The target is a VOC family protein from Mycobacteriaceae.

Target sequence: MDAVLYVVDLPRMVAFYHHALGLTLSRSDDRGADVAVAGSTLHLLRVPAEVAAEIVIADPPVRREETPIKLVVPVDDLADARRRIVEHGGVVDPPDFEWTWANTIRVDAVDPEGNVVQVAARQRH

Starting nanobody, numbered sequentially along the chain: EVQLQASGGGLVQPGGSLRLSCAASGIVSSISAMSWYRQAPGKQREVVATIEPLGVTLYQDSVEGRFTISRDMAKNTVYLQMNSLKPEDTAVYFCNARVKGSPTTYYWGQGTQVTVSS

In silico complex, binder last:
Amino acid sequence: MDAVLYVVDLPRMVAFYHHALGLTLSRSDDRGADVAVAGSTLHLLRVPAEVAAEIVIADPPVRREETPIKLVVPVDDLADARRRIVEHGGVVDPPDFEWTWANTIRVDAVDPEGNVVQVAARQRH
Amino acid sequence: EVQLQASGGGLVQPGGSLRLSCAASGIVSSISAMSWYRQAPGKQREVVATIEPLGVTLYQDSVEGRFTISRDMAKNTVYLQMNSLKPEDTAVYFCNARVKGSPTTYYWGQGTQVTVSS
């Protein structure tokens, strides 16, 4: 299943998903970009300038708390992902908030525009 | 700022029950989630249960089916009903509040001791 994410700052959001989360970038132009997520595509689409002018993005981003959907992104190593998320303008929940589920360890993060993304890594011995 | 006061701990026999309470005070209007954590001697602190903004409850596997988290919005209080207690549930229990903001901030309560022993 593919998803569309509307973005205000396309270069920043591409850098986050491609470099912080390690997703393969397959298309990028001035209007949008595509990143691969577990055999699916996340389409990053820049909103029109007149729409962007009405959207306020805080720095650091404000977590969008009541959105009834959460993206889940597999990562190789949770500690490395945590560092890269912070380096690329995201926020990640404290280590104490990590969950173990079905041989994965998971934690919620926030992308640079406030969308919640749960990162999941295989639990290692 | 937010202040959290946890209470209700104690000594109980295996199979017994306890109910923990965590009252939030201060600037509580921006609290988006409340959680219970625990720390056993010599172990890292771990999340036990969370109640999220949409009322969704999440539990660690080891307590699911035995513990229930609930929230009284009028009193800004979260509860943890702990049933079928086991010796491995022995720990200091802490409540935590996630506060919406830029950045998101977490506040911790003082711990309350739960001891399960025969």

All structures and binding outcomes here are computed predictions, not laboratory measurements.

## Candidate 1

The nanobody's first swaps are p.Ser32Pro, p.Pro53Lys and p.Tyr59Lys. Its Ser32 hydrogen-bonds to target Glu65, which its Pro53 also touches, while its Tyr59 grazes target Trp99. Does the binder hold on any differently?

Prediction: Yes, it holds on better, and this becomes the parent sequence for further swaps.

Binder Pro32 loses the hydrogen bond but keeps contact, Lys53 forms a salt bridge with target Glu66, and Lys59 rests against target Trp99. Elsewhere, binder Glu52 gains salt bridges to target Arg63 and Lys70, while binder Lys100 leaves target Glu65. Better charge pairing probably helps, though no single swap can take the credit.

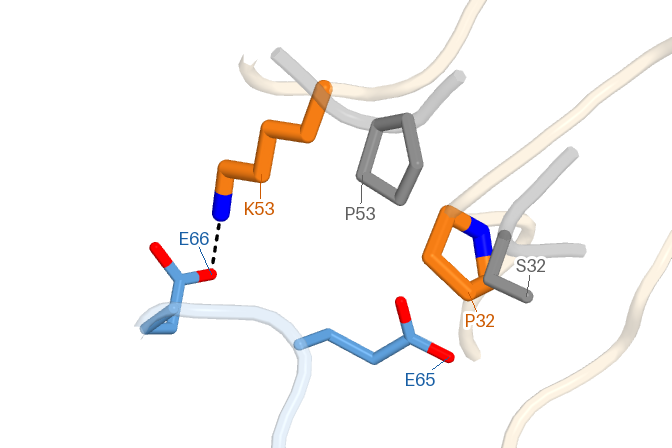
Swaps p.Pro53Lys and p.Ser32Pro near target Glu65 and Glu66, with old side chains gray, new ones orange and target residues blue. Each close-up shows one of several predicted models, with close polar atoms joined by dashes; only those that persist from model to model count as bonds in the text.

## Candidate 2

Binder Leu54 touches target Glu66 and Pro68, and binder Pro103 touches target Pro60. Binder Tyr106 lies against target Pro94 and Phe97 and hydrogen-bonds to target Asp93. Which way does binding move with p.Leu54Phe, p.Pro103Met and p.Tyr106Arg?

Prediction: Downward, as binding deteriorates.

No reliable pose emerges, so the new contacts are unknown. Arginine may be a poor substitute for a ring against proline and phenylalanine.

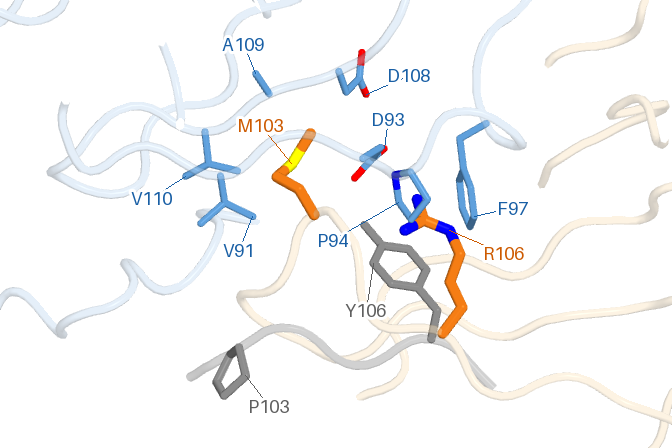
Swaps p.Pro103Met and p.Tyr106Arg overlaid on the parent pose, with target Asp93, Pro94 and Phe97.

## Candidate 3

Next come p.Leu54His, p.Arg98Glu and p.Gly101Tyr. Binder Leu54 meets target Glu66 and Pro68, binder Arg98 touches target Arg63 and pairs with target Glu65, and binder Gly101 grazes target Val62. Is the combination beneficial, detrimental or neutral?

Prediction: Strongly detrimental.

The binder's placement becomes uncertain. Reversing its charge at position 98 plausibly turns attraction to target Glu65 into repulsion, though the other swaps may contribute.

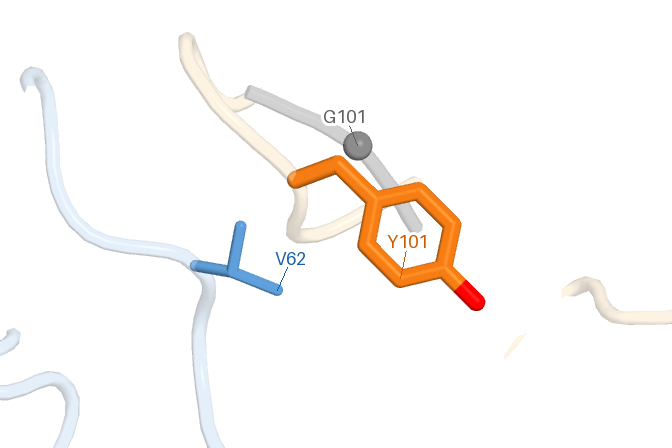
Swap p.Gly101Tyr overlaid on the parent pose, beside target Val62.

## Candidate 4

The same binder positions, facing the target loop from Val62 to Pro68, now receive p.Leu54Trp, p.Arg98Asn and p.Gly101Leu. Does the grip change?

Prediction: Yes, it weakens greatly.

There is no dependable pose to inspect. Neutral asparagine cannot preserve the salt bridge to target Glu65, and the two bulkier side chains could crowd the loop.

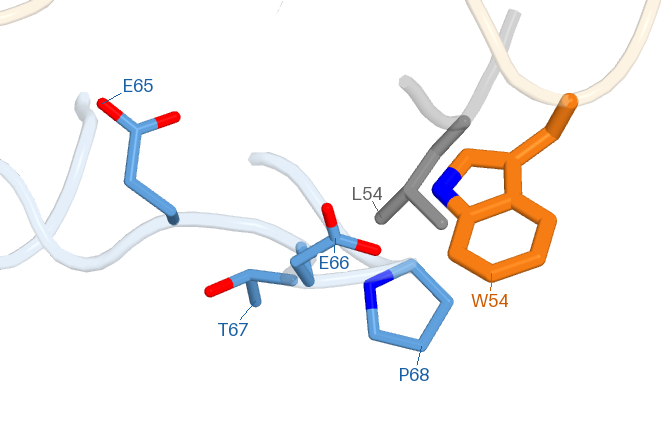
Swap p.Leu54Trp beside target Glu65, Glu66, Thr67 and Pro68.

## Candidate 5

Binder Glu52 pairs with target Arg63 and Lys70, binder Lys100 touches target Val62, and binder Ser102 hydrogen-bonds to the backbone of target Pro60. Where do p.Glu52Thr, p.Lys100Gly and p.Ser102Thr send binding?

Prediction: Sharply downward.

The new contacts cannot be assigned. Removing the charge behind two salt bridges is a likely cost, and glycine may also loosen the binder's CDR3 loop.

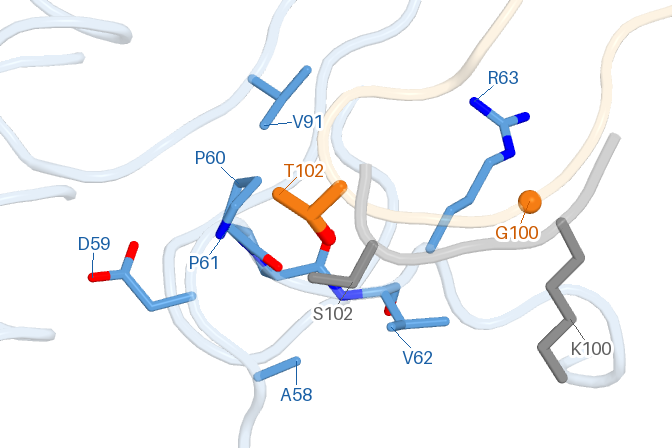
Swaps p.Ser102Thr and p.Lys100Gly overlaid on the parent pose, near target Pro60 and Val62.

## Candidate 6

Here the swaps are p.Glu52Asp, p.Lys53Tyr and p.Gly101Phe. Binder Glu52 bridges target Arg63 and Lys70, binder Lys53 pairs with target Glu66, and binder Gly101 brushes target Val62. Beneficial, detrimental or neutral?

Prediction: Detrimental, by a wide margin.

No convincing arrangement appears. Aspartate keeps the negative charge but may not reach its partners, tyrosine gives up a salt bridge, and phenylalanine may not fit where glycine does.

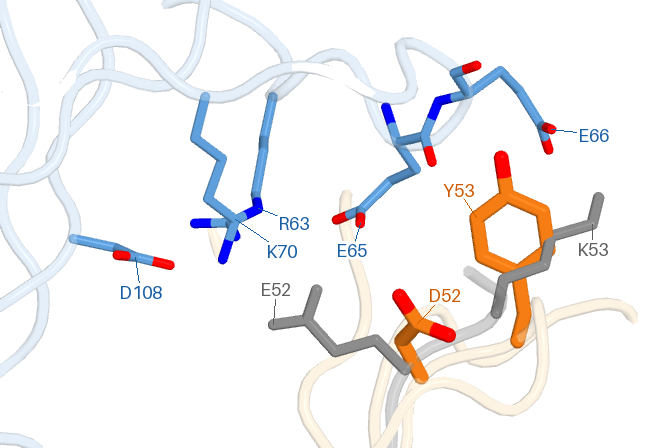
Swaps p.Lys53Tyr and p.Glu52Asp overlaid on the parent pose, with target Arg63, Glu66 and Lys70.

## Candidate 7

Binder Lys59 rests on target Trp99, binder Ser102 bonds to target Pro60's backbone, and binder Tyr106 meets target Asp93, Pro94 and Phe97. Do p.Lys59Arg, p.Ser102Asp and p.Tyr106Asn alter the hold?

Prediction: Yes, the binder holds on far less well.

Without a trustworthy pose, the reasons are tentative. Losing the aromatic ring may cost packing, and the new aspartate could be unwelcome near target Asp59.

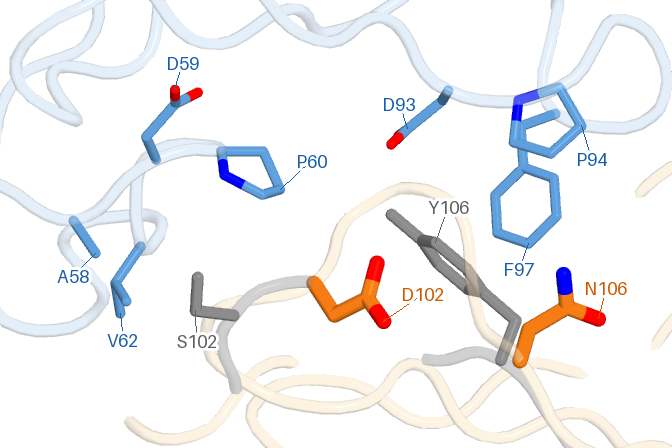
Swaps p.Tyr106Asn and p.Ser102Asp overlaid on the parent pose, with target Asp59, Pro60, Asp93 and Phe97.

## Candidate 8

Binder Ser102 and Pro103 both meet target Pro60, through a hydrogen bond and packing respectively. In which direction do p.Ser102Gly and p.Pro103Ala shift binding?

Prediction: Steeply downward.

The docking is uncertain. Adding glycine while removing proline probably makes the binder loop more flexible, as well as trimming its contact surface.

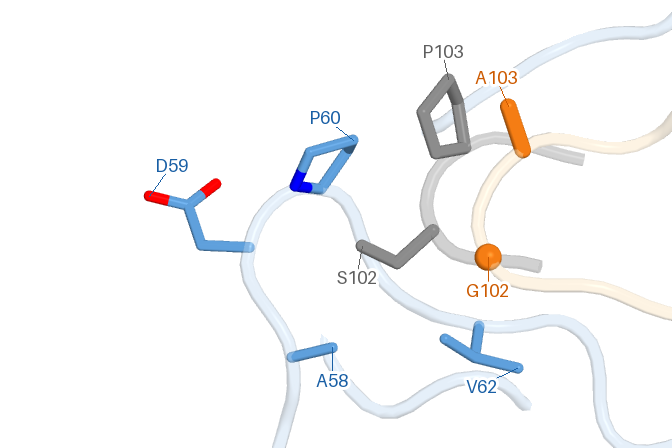
Swaps p.Ser102Gly and p.Pro103Ala near target Ala58, Asp59, Pro60 and Val62.

## Candidate 9

Binder Pro32 touches target Glu65, binder Glu52 pairs with target Arg63 and Lys70, and binder Tyr106 contacts target Asp93, Pro94 and Phe97. Are p.Pro32Glu, p.Glu52Leu and p.Tyr106Leu together beneficial, detrimental or neutral?

Prediction: Severely detrimental.

The binder finds no clear placement. Charge mismatch is a plausible cause, since an acid would face target Glu65 and a hydrophobic leucine would face two positive side chains.

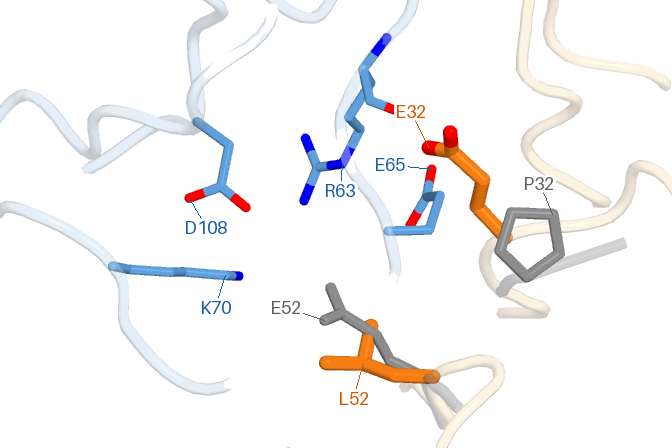
Swaps p.Glu52Leu and p.Pro32Glu overlaid on the parent pose, with target Arg63, Glu65 and Lys70.

## Candidate 10

Swaps p.Glu52Gln and p.Ser102Trp replace the binder's partner for target Arg63 and Lys70 and its hydrogen-bond donor to target Pro60. Does it hold on differently?

Prediction: Yes, it loses much of its hold.

The geometry is unresolved. Glutamine resembles glutamate without the charge, suggesting that charge matters, but the large tryptophan could also be responsible.

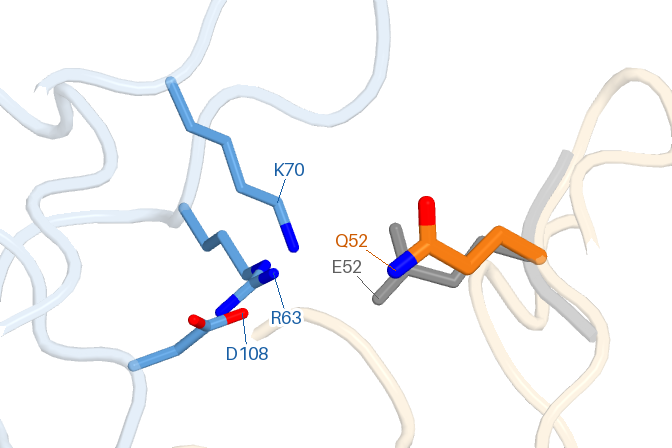
Swap p.Glu52Gln overlaid on the parent pose, with target Arg63, Lys70 and Asp108.

## Candidate 11

Binder Leu54 sits against target Glu66 and Pro68, while binder Ser102 bonds to target Pro60's backbone. Which way does binding go with p.Leu54Val and p.Ser102Ile?

Prediction: Upward. Binding improves, and this becomes the parent sequence.

Binder Val54 keeps both contacts and adds target Thr67. Binder Ile102 trades the hydrogen bond for packing against target Ala58, Pro60 and Val62, and binder Asp61 now touches target Trp101. A closer nonpolar fit at either swapped position may explain the gain.

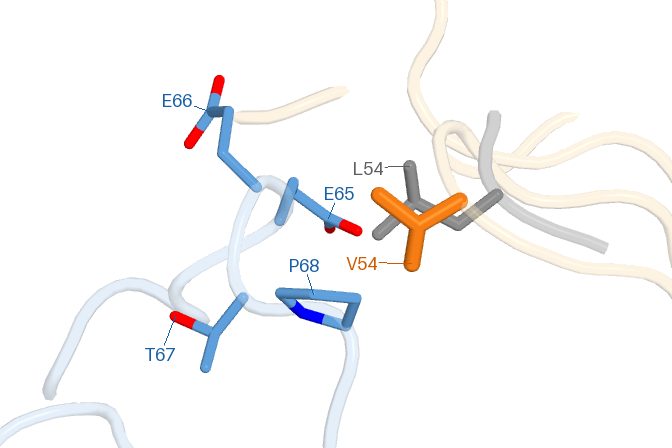
Swap p.Leu54Val beside target Glu66, Thr67 and Pro68.

## Candidate 12

Now come p.Leu58Ile, p.Ile102Ser and p.Tyr106Phe. Binder Leu58 grazes target Trp101, binder Ile102 covers target Ala58, Pro60 and Val62, and binder Tyr106 meets target Asp93, Pro94 and Phe97. Beneficial, detrimental or neutral?

Prediction: Beneficial, so all three enter the parent sequence.

Binder Ile58 makes no lasting contact, and the restored Ser102 regains its backbone hydrogen bond. Binder Phe106 keeps the ring packing without the bond to target Asp93, suggesting that the hydroxyl is dispensable. These contacts do not clearly explain the improvement.

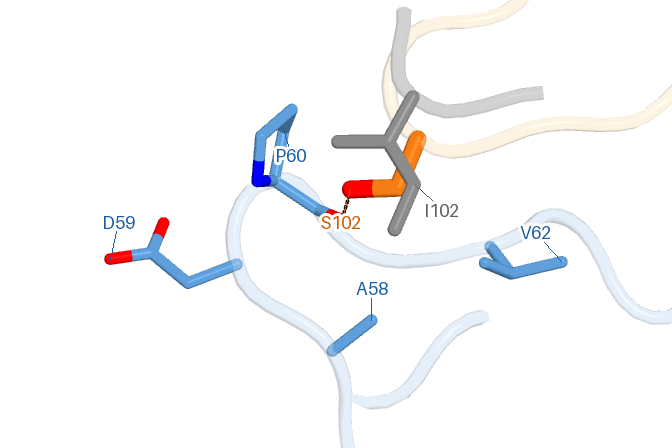
Swap p.Ile102Ser near target Ala58, Pro60 and Val62.

## Candidate 13

Binder Glu52 forms salt bridges with target Arg63 and Lys70, as binder Lys53 does with target Glu66. Where does binding head with p.Glu52Ser and p.Lys53Arg?

Prediction: Downward, by a long way.

No pose is reliable. Arginine preserves the positive charge, so losing the glutamate seems the likelier cause, although arginine's different shape may matter.

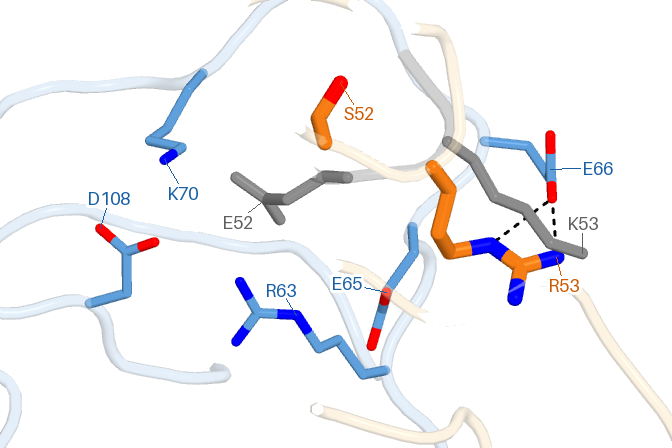
Swaps p.Glu52Ser and p.Lys53Arg with target Arg63, Glu66 and Lys70.

## Candidate 14

Binder Pro32 and Arg98 both contact target Glu65, the latter also touching target Arg63, and binder Ser102 bonds to target Pro60. Do p.Pro32Arg, p.Arg98Met and p.Ser102Asp change the grip?

Prediction: Yes, it is far weaker.

The contacts are uncertain. Methionine cannot form the salt bridge, and a new arginine at binder position 32 apparently does not compensate. The aspartate may add repulsion from target Asp59.

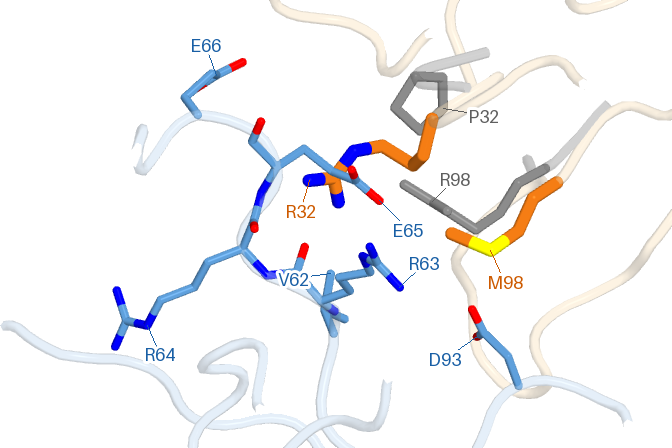
Swaps p.Arg98Met and p.Pro32Arg overlaid on the parent pose, near target Arg63 and Glu65.

## Candidate 15

Neither Ile58 nor Thr104 of the binder touches the target consistently. Are p.Ile58Leu and p.Thr104Ser beneficial, detrimental or neutral?

Prediction: Neutral. Binding is about the same, and the parent sequence stays.

Binder Leu58 also lacks a stable contact, Ser104 only brushes target Arg63, and binder Pro103 gains packing against target Pro60 and Val91. Both swaps probably lie too near the interface's edge to matter much.

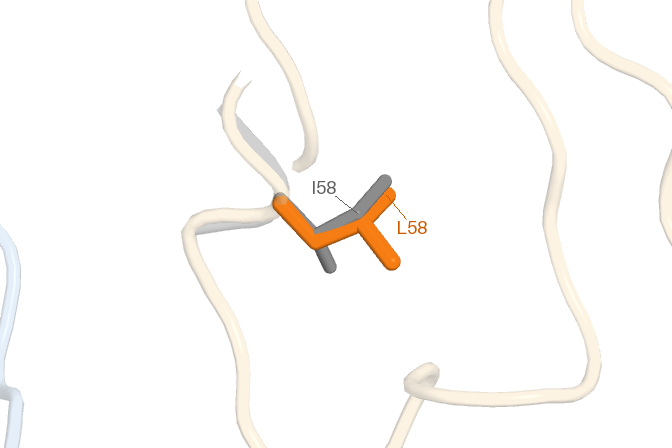
Swap p.Ile58Leu, with no target residue close enough to draw.

## What the target wants

Candidate 12 is the best overall, with far better predicted binding than the start and a moderately confident modelled interface. It carries p.Ser32Pro, p.Pro53Lys, p.Leu54Val, p.Leu58Ile, p.Tyr59Lys and p.Tyr106Phe.

Final sequence: EVQLQASGGGLVQPGGSLRLSCAASGIVSSIPAMSWYRQAPGKQREVVATIEKVGVTIKQDSVEGRFTISRDMAKNTVYLQMNSLKPEDTAVYFCNARVKGSPTTFYWGQGTQVTVSS

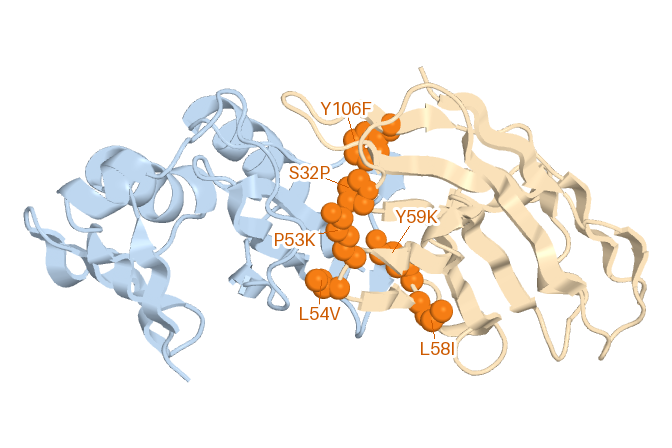
The final complex, with the target pale blue, the binder pale orange and side chains that differ from the start as orange spheres.

The predictions favor complementary charges: binder Glu52 against target Arg63 and Lys70, and binder Lys53, Arg98 and Arg45 against target Glu66, Glu65 and Asp96 respectively.

Around these, they favor compact binder residues, with Pro32 against target Glu65 and Val54 against target Glu66 and Pro68. The binder's aromatic Tyr37 and Phe106 meet target Phe97, while its Lys59 and Lys100 lie against target Trp99 and Val62. At binder position 102, serine supplies a hydrogen bond, though isoleucine's packing also appears acceptable.

Because swaps always come in groups, the warnings are inferences. The predictions argue against replacing binder Glu52 or Arg98, putting rings at position 54 or bulk at 101, loosening the loop at 102 and 103, and giving up the aromatic ring at 106.